Student: What are we starting from?

Tutor: A nanobody against a helix-turn-helix transcriptional regulator from Streptomyces. Residues are numbered sequentially along each chain, not by an antibody scheme. All the structures and outcomes here are computed, not measured.

Target: MTATVQPTLDGTISRNVRARRIARGWTQEEAGRYFGELTGAPWSNAVWSAAERQTRPRDWTATEIALLSRLFACQIGDLFQPETPIPTCPTCGQEVPR

Starting nanobody: QVQLVESGGGLVQAGGSLRLSCAASGNLADITYAGWYRQTPGSQRELVATIFLLLGRFAGNTNYVDSVKGRFTISGDNAKNTVYLQMSSLKPEDTAVYYCNLEGYSLLTLSSENYWGQGTQVTVSS

Predicted complex (target, then binder):
């Protein structure tokens, strides 16, 4: 028997970020460029991809989490959900195009 | 804090074109998405198209519902804070009230924001 690796909160954020990027139809290069503009520091495709895939442990800062909420127009709490919902229009309930 | 005024609707023959405009007033720094939705009586509003904004400026990344792809184009004018929907090859099934929408996230209140226009009627006759 081996110990089960538990999901981290940072890993949960990374999975939510990936799902939301795909739902918006963005490449990882585009997402990194947009996020880099919000943070004021460059986010290359490689940096964004590593953060998204958790290829090594990554700590999201409080500022980055708030700016992810702005990037995706979502609540902070949405980024911590274990299961990422399909985005919907809040008035009509229809799915936002991916 | 943000107010939206739609214009450009009207009556047009099938196969014709219209351009809808949505002029936004106020500070768009918190806004990340602008979109057009449409609604017929008795149905929910449905998404038509969206355009991405970054730091209060239209960034050009766009998405469309399949039924309008190739016929409608969403765009933005940063100088006028205006989002447009260019509709061509219009069909009677495009008849609806069209609504402008802005979505954002406020770092001040730590909450998402949503703004809607009053709607503009588009009627496409056979």
């Amino acid at each position: 028997m081996t110990a089960t690796v538990q999901p981290t909160l940072d890993g949960t954020i990374s999975r939510n970020v990936r799902a939301r990027r795909i739902a918006r139809g963005w490449t990882q290069e585009e997402a990194g460029r947009y996020f880099g503009e919000l943070t004021g520091a460059p986010w290359s495709n490689a940096v964004w991809s590593a953060a998204e895939r958790q290829t090594r442990p990554r700590d999201w800062t409080a500022t980055e989490i708030a700016l992810l909420s702005r990037l995706f127009a979502c609540q902070i709490g949405d980024l911590f959900q274990p299961e990422t919902p399909i985005p919907t229009c809040p008035t009509c309930g229809q799915e936002v195009p991916r | 804090q943000v107010q939206l005024v739609e214009s450009g609707g009207g009556l047009v023959q099938a196969g014709g074109s219209l351009r809808l405009s949505c002029a936004a007033s106020g500070n768009l720094a918190d806004i990340t998405y602008a979109g057009w939705y449409r609604q017929t009586p008795g149905s929910q509003r449905e998404l038509v198209a969206t355009i991405f904004l970054l730091l209060g400026r239209f960034a050009g990344n766009t998405n469309y519902v399949d039924s309008v792809k190739g016929r409608f184009t969403i765009s933005g004018d940063n100088a006028k804070n205006t989002v447009y929907l260019q509709m061509s090859s219009l069909k009677p099934e495009d008849t609806a009230v069209y609504y402008c929408n802005l979505e954002g996230y406020s770092l001040l209140t730590l909450s998402s924001e949503n703004y809607w226009g009053q709607g503009t009627q588009v009627t496409v006759s056979s």

Student: How does it sit?

Tutor: In CDR1, Asp30 forms a salt bridge with the target's Arg70, while Tyr33 lies against its Arg24, Phe72 and Ala73. CDR2 covers the target's Trp26 and the helix bearing Tyr34, Glu37 and Leu38. In CDR3, Tyr105 rests on the target's Ser69, Arg70, Cys74 and Ile76.

Student: With Tyr105→Phe, would the nanobody hold on more firmly?

Tutor: Yes, it is predicted to. The ring keeps its backbone hydrogen bond to the target's Arg70 and trades Cys74 for Ala66, while the binder's Leu110 reaches the target's Ile76. Shedding the hydroxyl probably suits this partly nonpolar patch. This design becomes the reference, the best so far, on which we build.

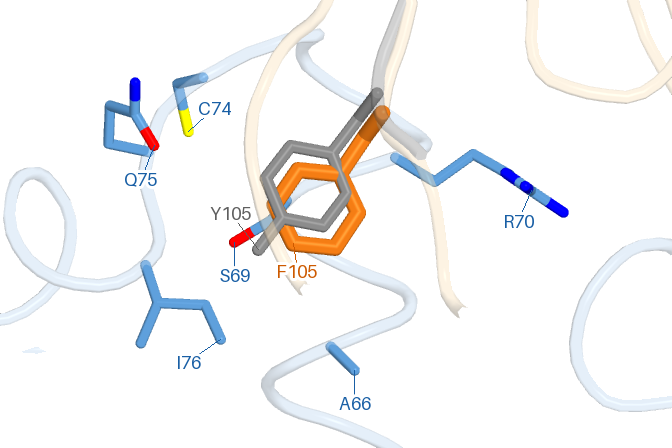
Tyr105→Phe by the target's Ala66, Arg70 and Ile76, with the old side chain gray, the new orange and the target blue. Only one of the repeated predictions is pictured each time, with dashes for its possible hydrogen bonds; the text counts only contacts that most of the models share.

Student: Suppose we introduce Phe105→Leu/Leu110→Gly. What happens?

Tutor: Predicted binding weakens sharply, and no reliable arrangement emerges. Both original side chains touch the target's Ile76, so shrinking them may strip that patch, though neither can be blamed alone.

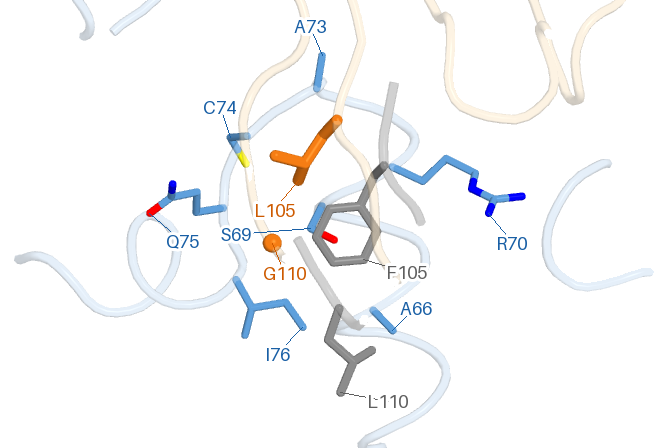
Phe105→Leu/Leu110→Gly near the target's Ser69, Arg70 and Ile76.

Student: What does Leu55→Phe do to affinity?

Tutor: It raises the predicted affinity. Leucine only grazes the target's Glu37 and Leu38, whereas the larger ring settles against both. The binder's Asn61 also gains a hydrogen bond to the target's Glu30, although CDR1 gives up some contacts. This is the new reference.

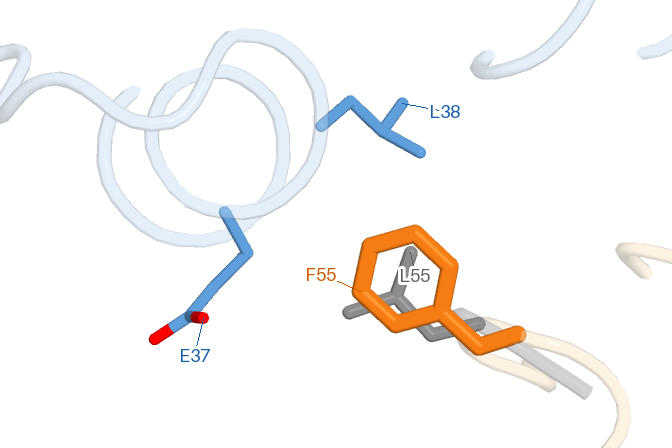
Leu55→Phe beside the target's Glu37 and Leu38.

Student: Is Ser112→Arg a poorer binder than the reference?

Tutor: No, it is modelled as equivalent. Arginine loses serine's side-chain hydrogen bond to the target's Gln75, keeps the backbone one and adds a bond to the backbone of Ala73. The exchange seems even, and the reference stands.

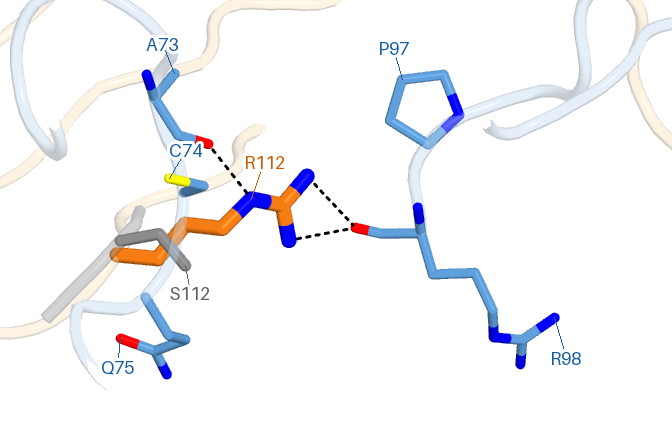
Ser112→Arg near the target's Ala73, Cys74 and Gln75, with the old binder laid onto the new pose.

Student: Is Tyr33→Trp an upgrade?

Tutor: No, a predicted downgrade. Tryptophan still hydrogen-bonds to the backbone of the target's Leu71, but leaves Arg24, Phe72 and Ala73 and picks up Tyr34. The binder's Phe52 also slips off the target's Trp26 and Leu71. The double ring is probably too bulky for tyrosine's niche.

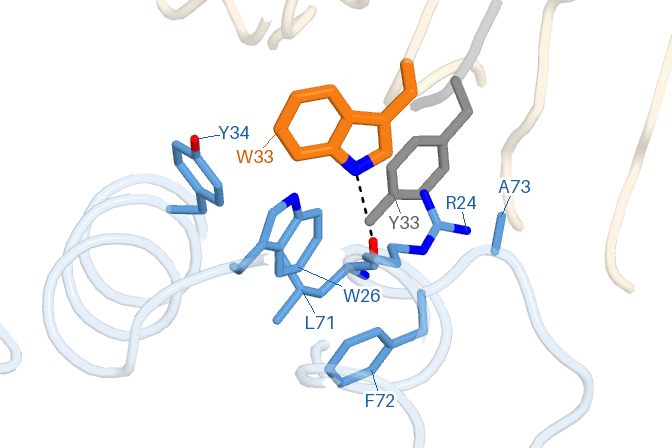
Tyr33→Trp among the target's Arg24, Trp26, Tyr34 and Leu71.

Student: Would Phe55→Val give a firmer grip?

Tutor: No, a looser one is expected. Valine hardly reaches the target's Glu37 and Leu38, which the ring covers. As with leucine, reach seems to be the problem.

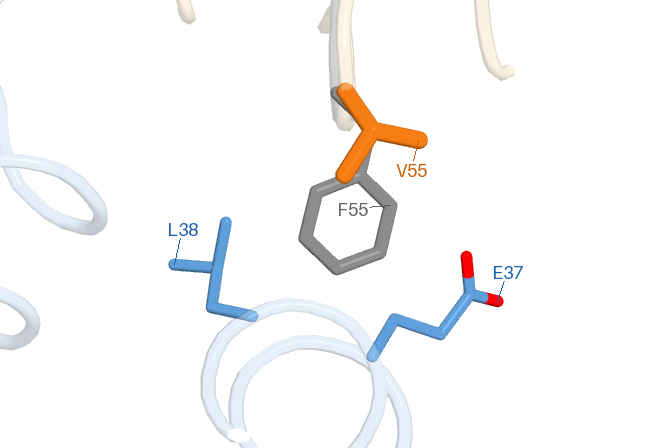
Phe55→Val by the target's Glu37 and Leu38, with the old binder laid onto the new pose.

Student: What if we make Glu103→Ile/Phe105→Ser?

Tutor: Binding would probably weaken greatly, and the nanobody cannot be placed with confidence. The pair removes Glu103's salt bridge to the target's Arg24 and the ring lying on its Arg70 and Ile76. Either loss could matter.

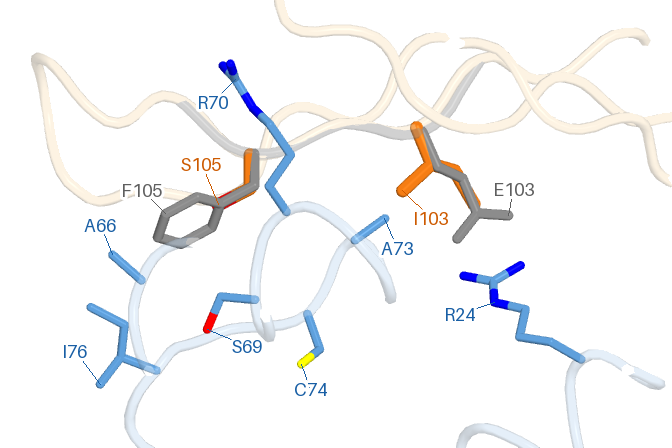
Glu103→Ile/Phe105→Ser laid onto the earlier pose, near the target's Arg24, Arg70 and Ile76.

Student: How does Asp30→Tyr affect affinity?

Tutor: It cuts the predicted affinity steeply, leaving the pose uncertain. Aspartate pairs with the positive charge of the target's Arg70. Bulky, neutral tyrosine cannot form that salt bridge, which plausibly explains the drop.

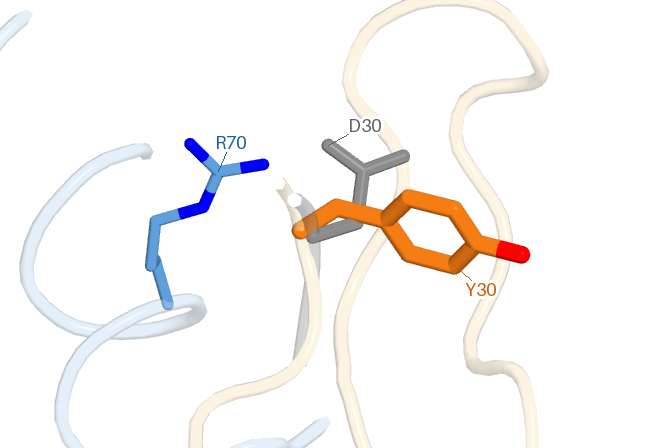
Asp30→Tyr laid onto the earlier pose, beside the target's Arg70.

Student: Does Tyr33→Pro/Ala59→Ile make a poorer binder?

Tutor: Yes, far poorer in the prediction, with no dependable pose. Proline removes the ring's broad contact around the target's Arg24 and Leu71, and isoleucine may crowd the target's Tyr34, where alanine fits. We cannot separate the effects.

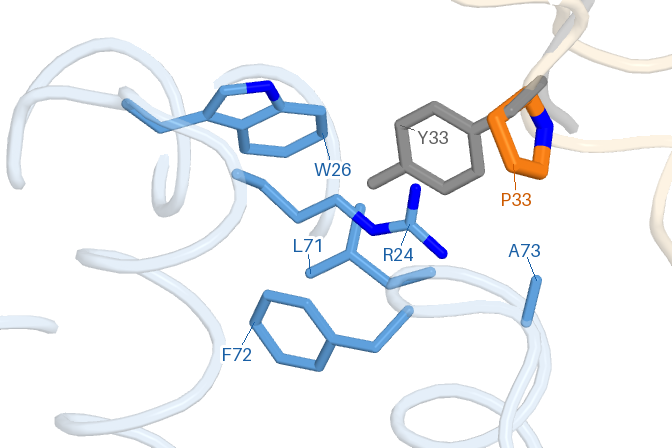
Tyr33→Pro laid onto the earlier pose, among the target's Arg24, Trp26, Leu71 and Phe72.

Student: Is Gly104→Ala a step up?

Tutor: No, a large predicted step down, without a settled pose. Glycine only brushes the target's Ala73, so lost contacts hardly explain it. Perhaps a methyl group has no room, or the loop needs a bend that only glycine makes easily.

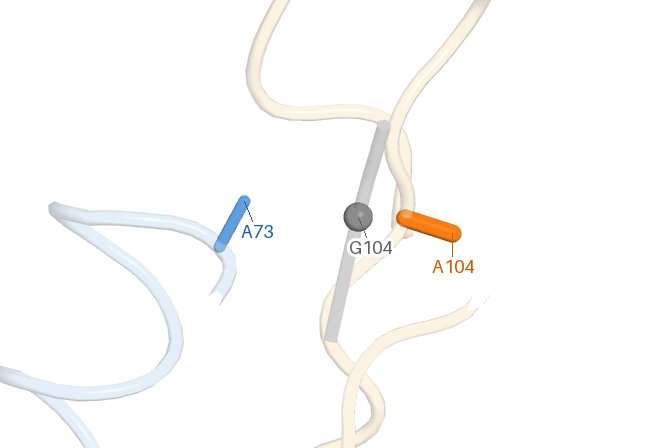
Gly104→Ala laid onto the earlier pose, next to the target's Ala73.

Student: Would the nanobody hold tighter with Ala29→Trp?

Tutor: No, less tightly, as modelled. Alanine scarcely meets the target's Arg70. Tryptophan gains a backbone hydrogen bond to it, but the binder loses Asp30's salt bridge and Phe105's backbone bond to that same residue, apparently a poor trade.

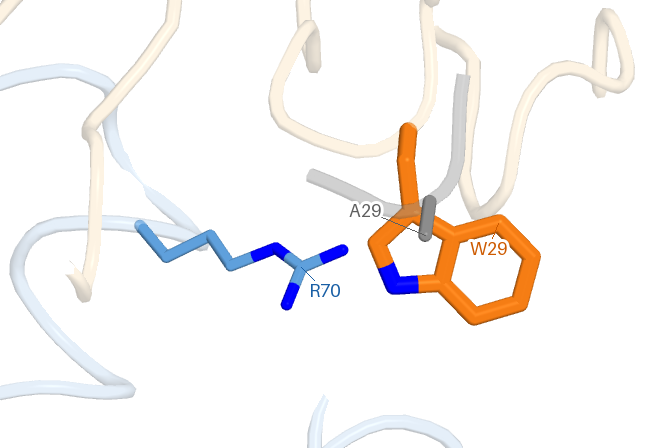
Ala29→Trp beside the target's Arg70.

Student: Suppose we try Thr32→Ser/Ser112→Ala?

Tutor: Binding would likely improve. Ser32 keeps threonine's hydrogen bond to the backbone of the target's Arg70, without pressing on that residue. Ala112 keeps the packing on the target's Cys74 and Gln75 and the backbone bond to Gln75, losing the hydroxyl's bond. These contacts don't explain the gain, but both mutations enter the reference.

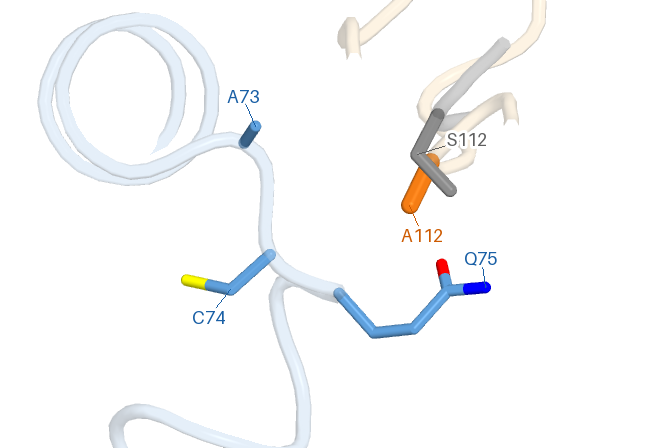
Ser112→Ala by the target's Ala73, Cys74 and Gln75.

Student: What does Gly104→Arg/Leu110→Pro do to affinity?

Tutor: Predicted affinity falls drastically, and no convincing complex forms. Arginine puts a long side chain near the target's Ala73, where even alanine fares badly. Proline replaces the leucine touching the target's Ile76 and may distort the loop, though its share is unknown.

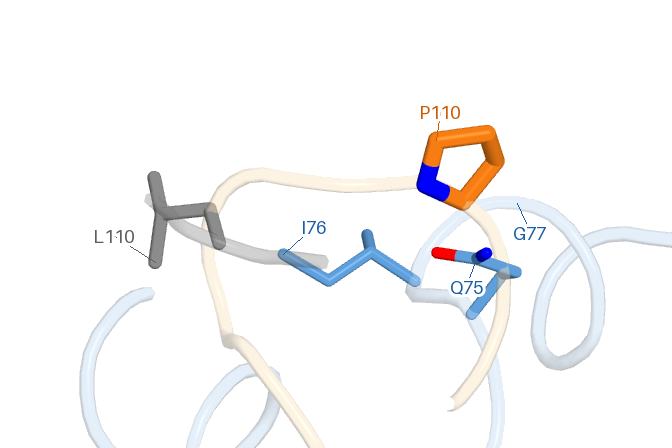
Leu110→Pro laid onto the earlier pose, near the target's Gln75, Ile76 and Gly77.

Student: Is Phe55→Ile/Phe105→Asp weaker than the reference?

Tutor: Yes, it is predicted to be much weaker, with its placement unresolved. Rings vanish from both the target's Glu37–Leu38 patch and its Ile76 patch. Burying aspartate's charge at the latter could be costly, but this pair cannot establish that.

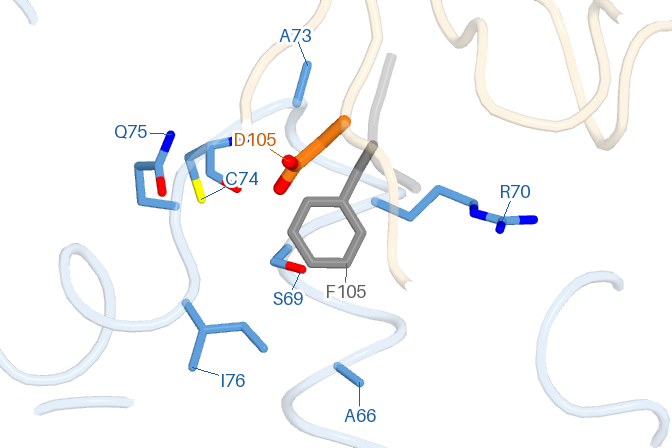
Phe105→Asp among the target's Ser69, Arg70 and Ile76.

Student: Is Ala112→Ser an upgrade?

Tutor: No, a sideways move in predicted binding, so alanine stays. Serine still touches the target's Gln75, but loses the backbone bond and the Cys74 contact. Since restoring serine changes so little, the earlier paired gain probably owes more to Thr32→Ser.

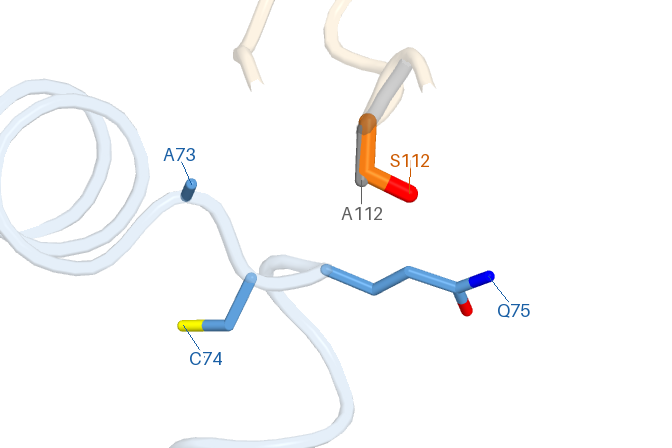
Ala112→Ser by the target's Cys74 and Gln75.

Student: Would Gly104→Tyr strengthen the hold?

Tutor: No, the computed hold is far weaker, and the pose is unreliable. A ring replaces glycine's glancing contact with the target's Ala73. As with alanine and arginine, crowding or backbone strain could be responsible.

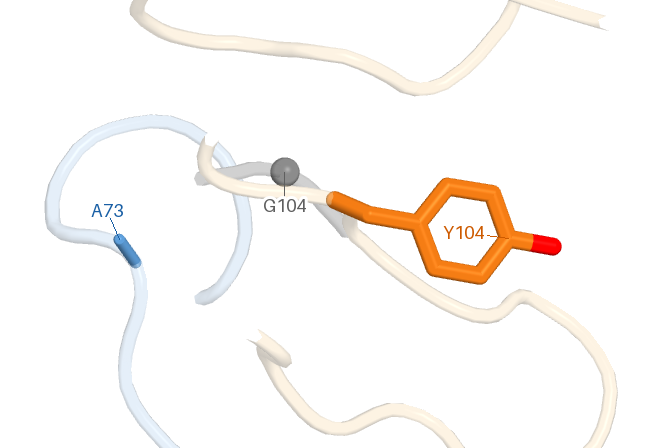
Gly104→Tyr next to the target's Ala73.

Student: Which design comes out best overall?

Tutor: The one carrying Thr32→Ser/Leu55→Phe/Tyr105→Phe/Ser112→Ala. It is predicted to bind far better than the start, and its interface is modelled with confidence.

Final nanobody: QVQLVESGGGLVQAGGSLRLSCAASGNLADISYAGWYRQTPGSQRELVATIFLLFGRFAGNTNYVDSVKGRFTISGDNAKNTVYLQMSSLKPEDTAVYYCNLEGFSLLTLSAENYWGQGTQVTVSS

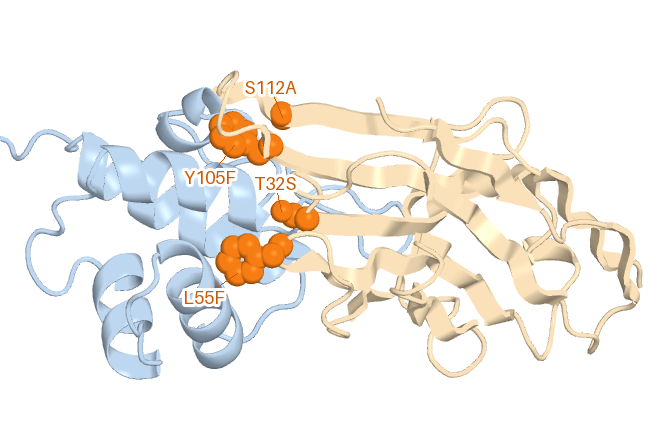
The final complex, with the target pale blue, the binder pale orange and side chains that differ from the start as orange spheres.

Student: So what does this target want from a binder?

Tutor: The predictions favor aromatic rings of the right size: Phe105 on the target's Arg70 and Ile76, Phe55 on its Glu37 and Leu38, and Tyr33 between its Arg24 and Leu71. Around the target's Arg70, they favor Asp30 for charge pairing and a small Ser32 for hydrogen bonding to the backbone. The binder's Glu103, paired with the target's Arg24, and Leu110, on its Ile76, look worth keeping, though neither is varied alone. Position 112 accepts alanine, serine or arginine. The predictions argue against replacing Gly104, putting tryptophan at 29 or 33, losing the acid at 30, or shrinking the ring at 55.